A tryptophan near the start of the target chain marked the binding site, its indole ring forming part of a hydrophobic patch bordered by acidic side chains. The target was a thioredoxin from Bacillaceae, and the binder was a nanobody, whose three variable loops are called CDR1, CDR2 and CDR3. All structures and binding outcomes described here were computed, and none was measured.

Target sequence: MVEWEKKQLMIQNEGLVLLYLYTPMCGTCQVAKRMLTVIDELLPSIVIHSVNLNYFPNEAKELEIESVPCLLIYNDGKEMERVYAFQSVSYLHELIKQYVH

Starting nanobody sequence: EVQLVESGGGLVQPGGSLRLSCAASGFFFMLRAMSWVRQAPGKGLEWIGRITANGTTEYNPSLESLVTISRDNSKNTLYLQMNSLRAEDTATYYCARQRPNNGGSPGIEGLDVWGQGTTVTVSS

Folding the sequences together gives this model.
Amino acid sequence: MVEWEKKQLMIQNEGLVLLYLYTPMCGTCQVAKRMLTVIDELLPSIVIHSVNLNYFPNEAKELEIESVPCLLIYNDGKEMERVYAFQSVSYLHELIKQYVH
Amino acid sequence: EVQLVESGGGLVQPGGSLRLSCAASGFFFMLRAMSWVRQAPGKGLEWIGRITANGTTEYNPSLESLVTISRDNSKNTLYLQMNSLRAEDTATYYCARQRPNNGGSPGIEGLDVWGQGTTVTVSS
Repeated sequence: MVEWEKKQLMIQNEGLVLLYLYTPMCGTCQVAKRMLTVIDELLPSIVIHSVNLNYFPNEAKELEIESVPCLLIYNDGKEMERVYAFQSVSYLHELIKQYVH
Repeated sequence: EVQLVESGGGLVQPGGSLRLSCAASGFFFMLRAMSWVRQAPGKGLEWIGRITANGTTEYNPSLESLVTISRDNSKNTLYLQMNSLRAEDTATYYCARQRPNNGGSPGIEGLDVWGQGTTVTVSS
């Protein structure tokens, strides 16, 4: 996963953007991060961007983010998925895989 | 606070060129398709074109030879390059954000946030 605050890399994925939204004080975010690390290994063609929402409060409000952890999947400016309940690696793998060619 | 702020307008002679900028804040600019729209004095809104999150452009056919839309996602900035300007290109130019929708709707009806505009005057 690539930390958002470092630089924008989204163009490399031809309009597919995966955002993992978290805060450092979020206990359940550690489990979510571990699941997405496995997904990163299973789907090496994708890039998952980690976004610390403490630095993006207006953006979180505009997106109406209800809680963290949150995974957003965007394709070419359209929100495709919004996940608050990560469930399992298998669930996330099947969900994300449908957007990978 | 979602904001779009246009700049770069002013007076230009016929045949001249101008680049407008639109600074975006308060949302993830790189996720959103963006448009330029203009309004000549006493006229209705005229859609100029749009650019998708990954840089694909679509233009109003009547303006395609005059304009180029680009974006710099690292600067949260949208651009409009205009060339070979004519008196009829005198207008207030707006940047606007497209609604997230399936397939994209060209034109002004799919735009949810607008800037205040920057005025371009083309006169000899």

Residues were numbered sequentially along each chain, with no antibody numbering scheme. Every mutation was made in the nanobody, and each mutant was built on the best design so far and compared with it.

The first mutant combined Phe28 to Ser with Leu31 to Val, both in CDR1. Phe28 had nestled among target Trp4, Leu19, Val51, Phe56, Glu59 and Leu63. Leu31 had rested on target Val17, Leu19 and Tyr74, with a hydrogen bond between its backbone and that of target Gly77. For this pair, the model expected binding to fall. No reliable pose emerged. Both mutations removed hydrophobic surface, a plausible cause, but their effects could not be separated.

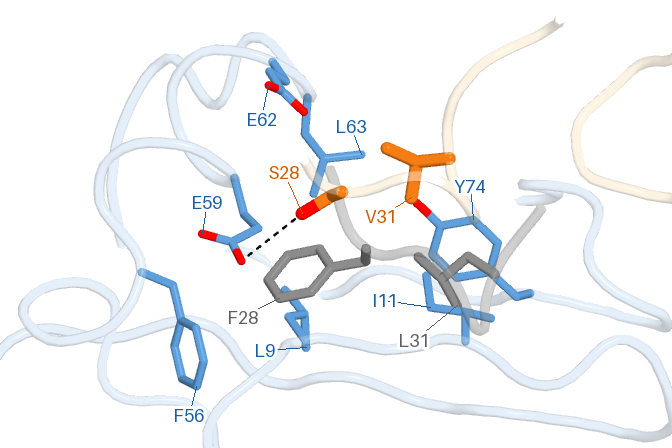
Phe28 to Ser and Leu31 to Val, with old side chains in gray, new ones in orange, and target residues including Phe56, Leu63 and Tyr74 in blue. Throughout, dashed lines are the polar contacts of just the one model drawn; the text counts only contacts that most of the models share.

Leu31 to Met changed only the side chain that lay against target Val17, Leu19 and Tyr74. When it was tried, binding dropped, according to the model, and the nanobody could not be placed with confidence. Methionine is also hydrophobic, but longer and more flexible, so shape probably mattered here as well as greasiness.

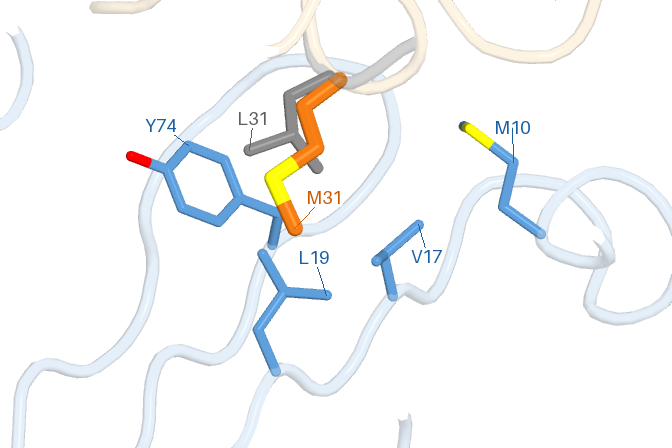
Leu31 to Met, overlaid on the earlier pose, with target Val17, Leu19 and Tyr74.

Phe28 to Leu put an aliphatic side chain where the ring had met target Trp4, Phe56 and their neighbors. It seemed that this left predicted affinity lower. The mutant's pose was uncertain, but a smaller side chain without a flat face would presumably have filled that aromatic-lined hollow less well.

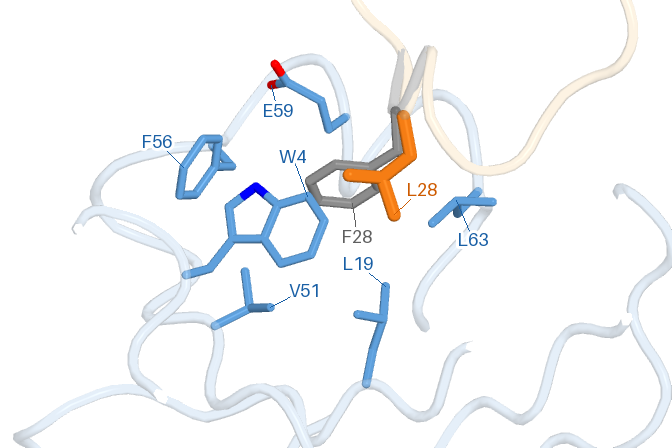
Phe28 to Leu, overlaid on the earlier pose, with target Trp4, Val51, Phe56 and Leu63.

Gly26 to Asp added a side chain at a CDR1 position that had only grazed target Asn58, Glu59 and Glu62. Here the computed verdict on binding was favorable, and the mutant became the best design so far. Asp26 lay against target Asn58 and hydrogen bonded to it, which apparently outweighed the nearby negative charge of target Glu59. Elsewhere, binder Met30 gained contact with target Leu9, while both it and binder Phe28 lost their packing against target Leu19.

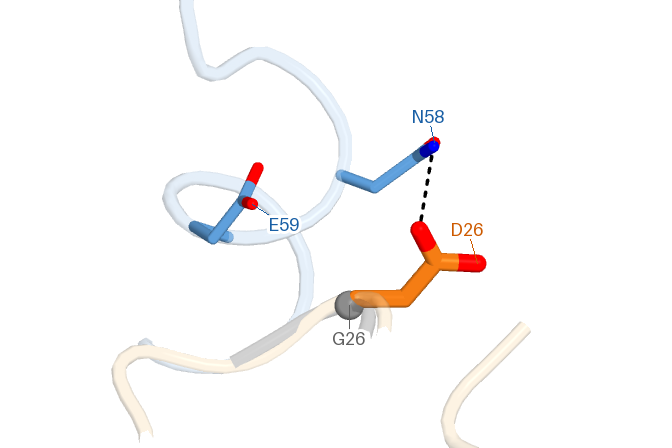
Gly26 to Asp, with target Asn58 and Glu59.

With Asp26 carried forward, Phe28 to Lys replaced the ring that now touched target Trp4, Phe56, Glu59 and Leu63. This mutant was predicted to be a far weaker binder than the best design so far, and it had no dependable pose. Although the target offered acidic residues nearby, putting a charged amine into mostly hydrophobic surroundings probably cost more than any pairing could repay.

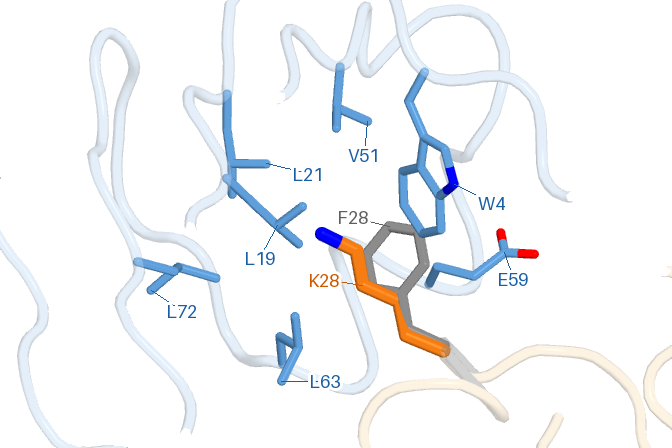
Phe28 to Lys, overlaid on the earlier pose, with target Trp4, Val51, Glu59 and Leu63.

Ala33 to Trp in CDR1 came together with Ala53 to Thr in CDR2. Ala33 had scarcely reached target Gly77, and Ala53 had sat against target Asp76. For the two together, the model expected binding to rise, and both were kept.

The nanobody shifted on the target. Trp33 packed against target Asp76 and hydrogen bonded to its backbone, whereas Thr53 only brushed target Gly15, Asp76 and Gly77. Binder Thr52 lost its packing on target Asp76, and binder Asn54 lost a backbone hydrogen bond to the same residue. An indole offers both a broad surface and a hydrogen bond donor, which may have suited this target loop, but neither mutation was tested alone, so the gain belonged to the pair.

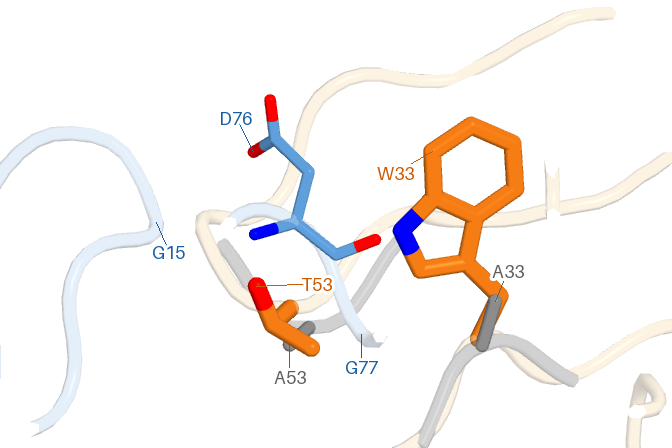
Ala33 to Trp and Ala53 to Thr, with target Gly15, Asp76 and Gly77.

Thr52 to Arg altered a CDR2 residue that by now had no consistent contact with the target. When it was tried, modelled binding rose, and Arg52 joined the best design so far. It formed a salt bridge with target Asp76. The likely explanation was reach combined with charge, since arginine could carry a positive group across a gap that threonine was too short to span.

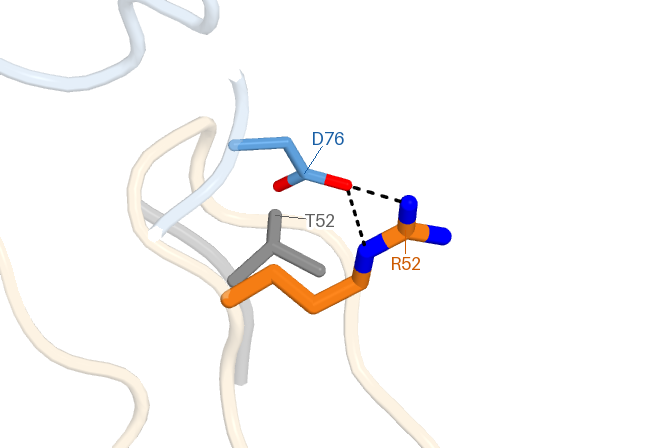
Thr52 to Arg, with target Asp76.

Back in CDR1, Phe27 to Glu replaced a ring that had leaned on target Glu62. It seemed that this left predicted affinity much lower. No trustworthy pose was found. The mutation removed a packing surface and brought a carboxylate toward target Glu59 and Glu62, so repulsion may have added to the loss.

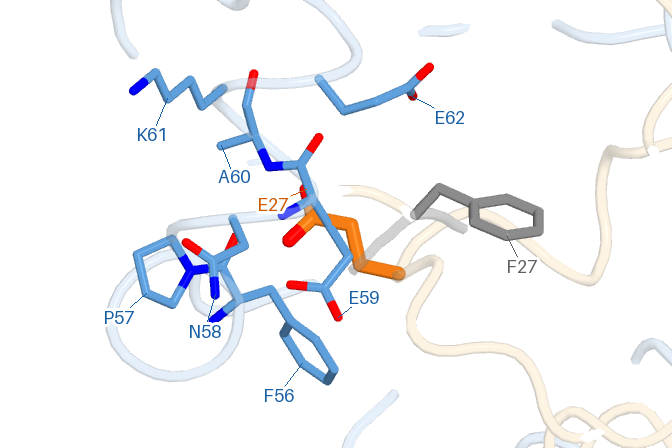
Phe27 to Glu, overlaid on the earlier pose, with target Asn58, Glu59 and Glu62.

Phe27 to Leu exchanged the same ring, beside target Glu62, for an uncharged, hydrophobic side chain. The computed verdict on binding was strongly unfavorable, again without a reliable pose. Charge repulsion could not account for this result, so the simpler inference from both mutants was that position 27 depended on the size or flatness of the ring.

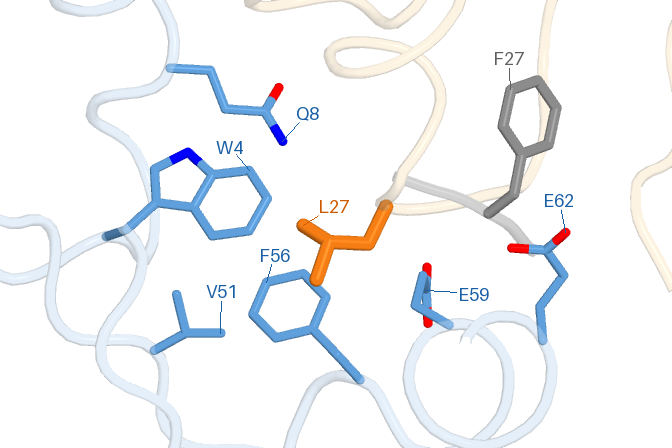
Phe27 to Leu, overlaid on the earlier pose, with target Phe56, Glu59 and Glu62.

Thr53 to Tyr enlarged a CDR2 residue that had lightly touched two target loops, one at Asn13, Glu14 and Gly15 and the other at Asp76 and Gly77. The mutant was predicted to bind far more weakly than the best design so far. Its placement was unresolved, but a position that had accommodated alanine and threonine probably lacked room for a phenol ring. Light contact need not mean empty space.

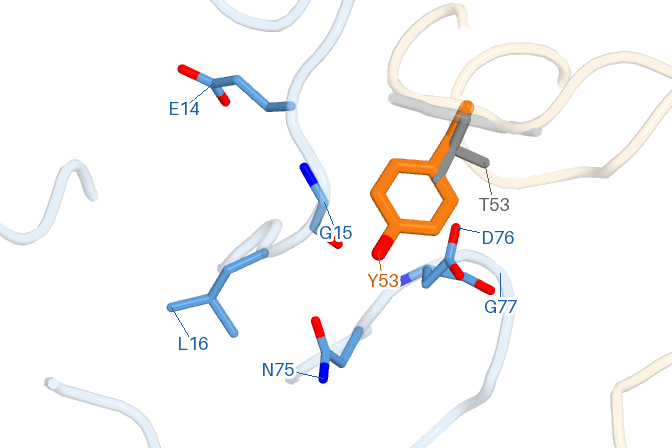
Thr53 to Tyr, overlaid on the earlier pose, with target Glu14, Gly15, Asp76 and Gly77.

Arg52 to Tyr put an aromatic residue in place of the salt bridge partner of target Asp76. For this mutation, the model expected binding to fall sharply. Tyr52 made no lasting contact with the target, and new packing between binder Trp33 and target Gly77 did not compensate. Loss of the charge pair was the most likely cause.

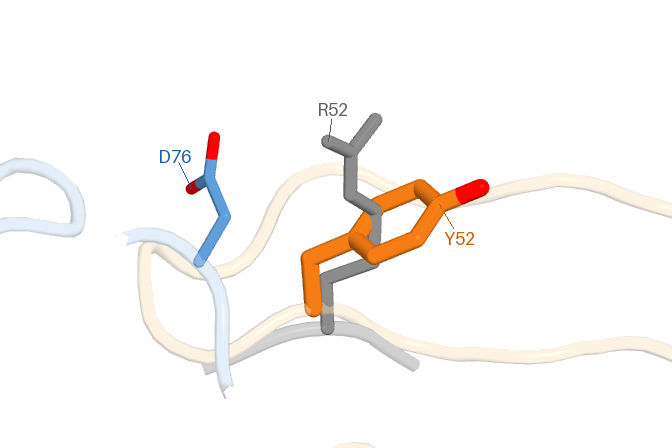
Arg52 to Tyr, with target Asp76.

Leu31 to Ile moved the branch point of the side chain facing target Val17, Leu19 and Tyr74. When it was tried, binding dropped steeply, according to the model. Ile31 still touched target Val17 and Tyr74 but traded target Leu19 for Leu63. That modest exchange did not readily explain so large a loss, although, together with the methionine result, it suggested a close fit to leucine's shape.

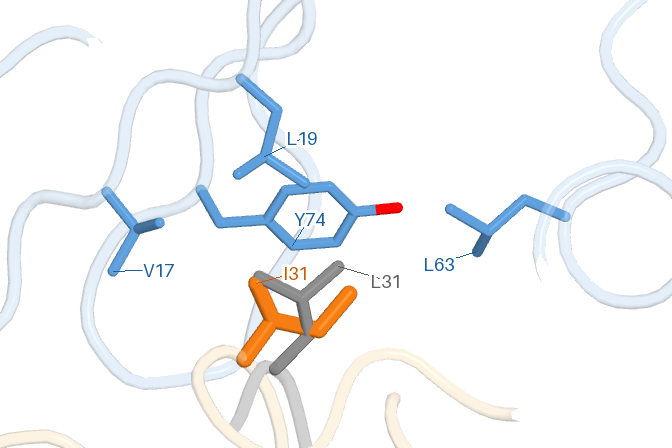
Leu31 to Ile, with target Val17, Leu19, Leu63 and Tyr74.

Arg52 to Lys offered a different positive side chain at the salt bridge with target Asp76. It seemed that this left predicted affinity lower. Lys52 only skimmed the aspartate, and the bridge was gone. Charge alone was apparently not enough, perhaps because arginine reaches farther and its flat guanidinium group matches a carboxylate better than a single amine does.

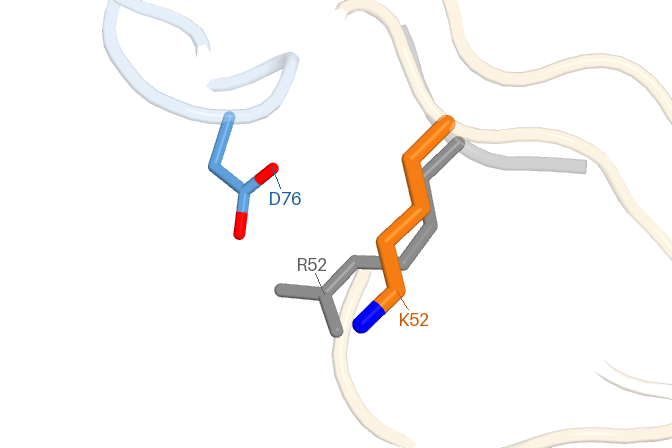
Arg52 to Lys, with target Asp76.

Phe28 to Leu was then made in the current background, where the ring contacted target Trp4, Val51, Phe56, Glu59 and Leu63. The computed verdict on binding was heavily unfavorable, and the pose could not be trusted. The contacts added at target Asn58 and Asp76 had apparently not made this ring dispensable.

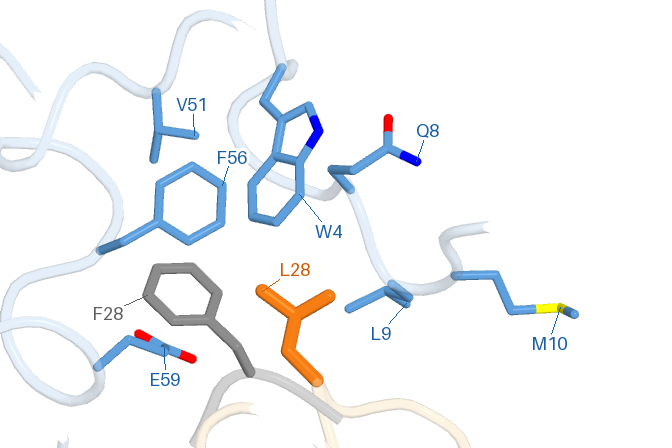
Phe28 to Leu, with target Trp4, Val51, Phe56 and Glu59.

Phe28 to His presented a different aromatic ring to the same hollow around target Trp4 and Phe56. This mutant was predicted to be a much weaker binder than the best design so far, with no well-defined pose. Histidine is smaller and more polar than phenylalanine. Read alongside the leucine and lysine results, this implied that the hollow favored a side chain that was at once large, flat and nonpolar.

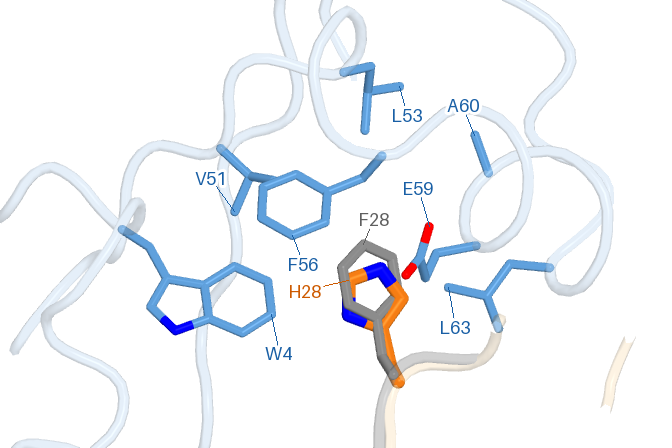
Phe28 to His, overlaid on the earlier pose, with target Trp4, Val51, Phe56 and Leu63.

Phe27 to Asn was paired with Gly55 to Tyr in CDR2. Phe27 had rested on target Glu62, while Gly55 had been just within reach of target Asn13. For this pair, the model expected binding to fall a long way, and it gave no reliable arrangement of the complex. The result agreed with the other replacements of Phe27, but the contribution of Tyr55 remained unknown.

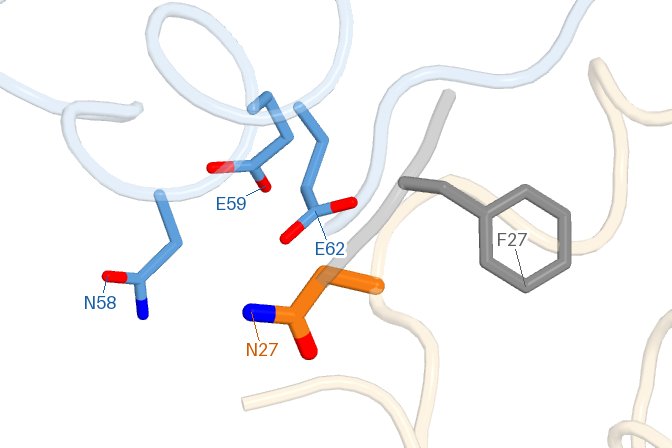
Phe27 to Asn, with target Asn58, Glu59 and Glu62.

Asp26 to Pro was combined with Phe28 to Ser. Asp26 had hydrogen bonded to target Asn58, and Phe28 had occupied the hollow beside target Trp4. When the two were tried, modelled binding dropped greatly, leaving the pose undetermined. The loss of the hydrogen bond, the loss of the ring and proline's restriction of the CDR1 backbone could all have contributed.

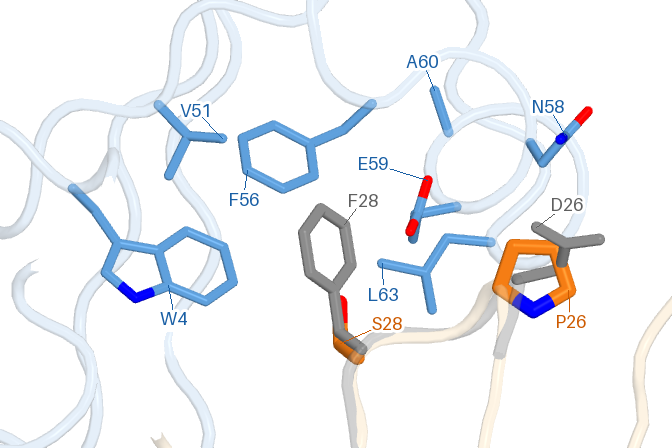
Asp26 to Pro and Phe28 to Ser, overlaid on the earlier pose, with target Trp4, Phe56, Asn58 and Glu59.

In CDR3, Asn101 to Gln lengthened an amide side chain that had lain against target Lys78. It seemed that this left predicted affinity about where it was, and Asn101 was retained. Gln101 gave up that packing and only grazed target Gly77, which suggested that the lysine contact had contributed little.

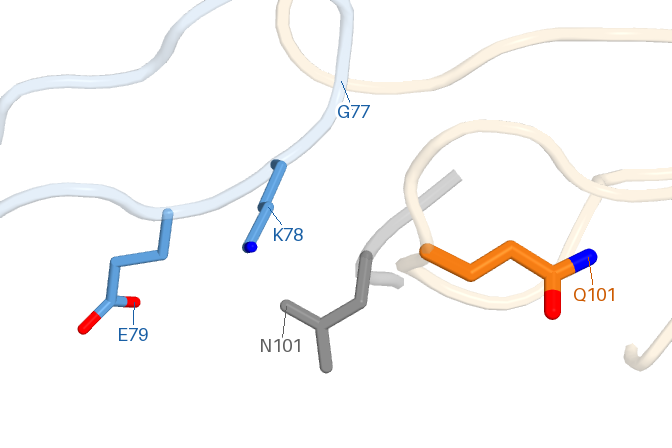
Asn101 to Gln, with target Gly77, Lys78 and Glu79.

Asn54 to Ser shortened a CDR2 residue in glancing contact with target Asn13, Glu14, Gly15 and Asp76. The computed verdict on binding was neutral, so Asn54 stayed. Serine brushed the same residues, and either small polar side chain appeared acceptable at this edge of the interface.

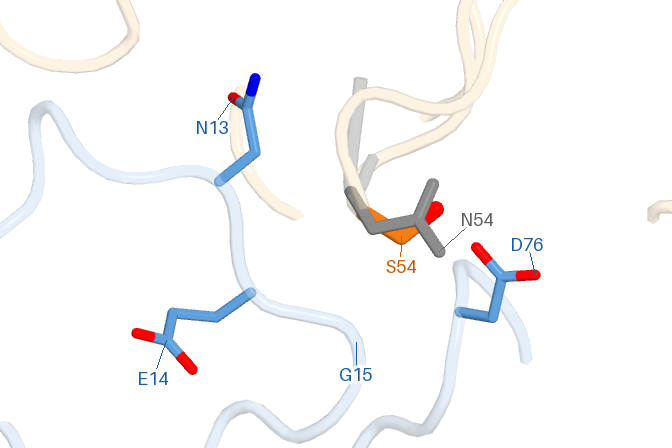
Asn54 to Ser, with target Asn13, Glu14, Gly15 and Asp76.

The best design overall carried Gly26 to Asp, Ala33 to Trp, Thr52 to Arg and Ala53 to Thr. Its predicted binding ranked far above that of the starting nanobody, and its interface was modelled with moderate confidence.

Final nanobody sequence: EVQLVESGGGLVQPGGSLRLSCAASDFFFMLRWMSWVRQAPGKGLEWIGRIRTNGTTEYNPSLESLVTISRDNSKNTLYLQMNSLRAEDTATYYCARQRPNNGGSPGIEGLDVWGQGTTVTVSS

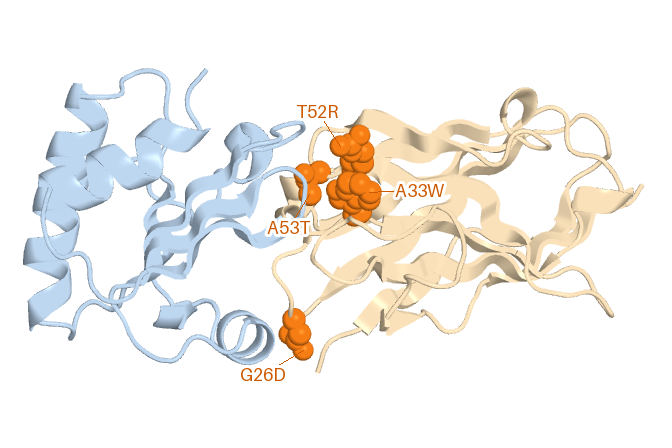
The whole final complex, with the target in pale blue, the binder in pale orange and the side chains that differ from the start as orange spheres.

Taken together, the predictions favored a binder that covered the target's hydrophobic patch with closely fitting CDR1 side chains. They preferred phenylalanine at binder position 28, against target Trp4, Val51, Phe56 and Leu63, and leucine at position 31, against target Val17, Leu19 and Tyr74. They also preferred phenylalanine at position 27, beside target Glu62. Every replacement tried at these positions lowered predicted binding, even those usually considered conservative.

Around that core, the predictions favored polar partners with suitable reach: aspartate at binder position 26 to hydrogen bond with target Asn58, and arginine at position 52 to pair with target Asp76. Binder Trp33, favored in combination with Thr53, packed against and hydrogen bonded to that same target aspartate. Binder Arg32 and Arg97 formed salt bridges with target Glu62, though their importance was not tested, and binder positions 54 and 101 each tolerated a modest polar exchange. The changes to avoid, according to the predictions, were removing either phenyl ring at 27 or 28, reshaping Leu31, placing a bulky ring at 53, and replacing Arg52, even with lysine.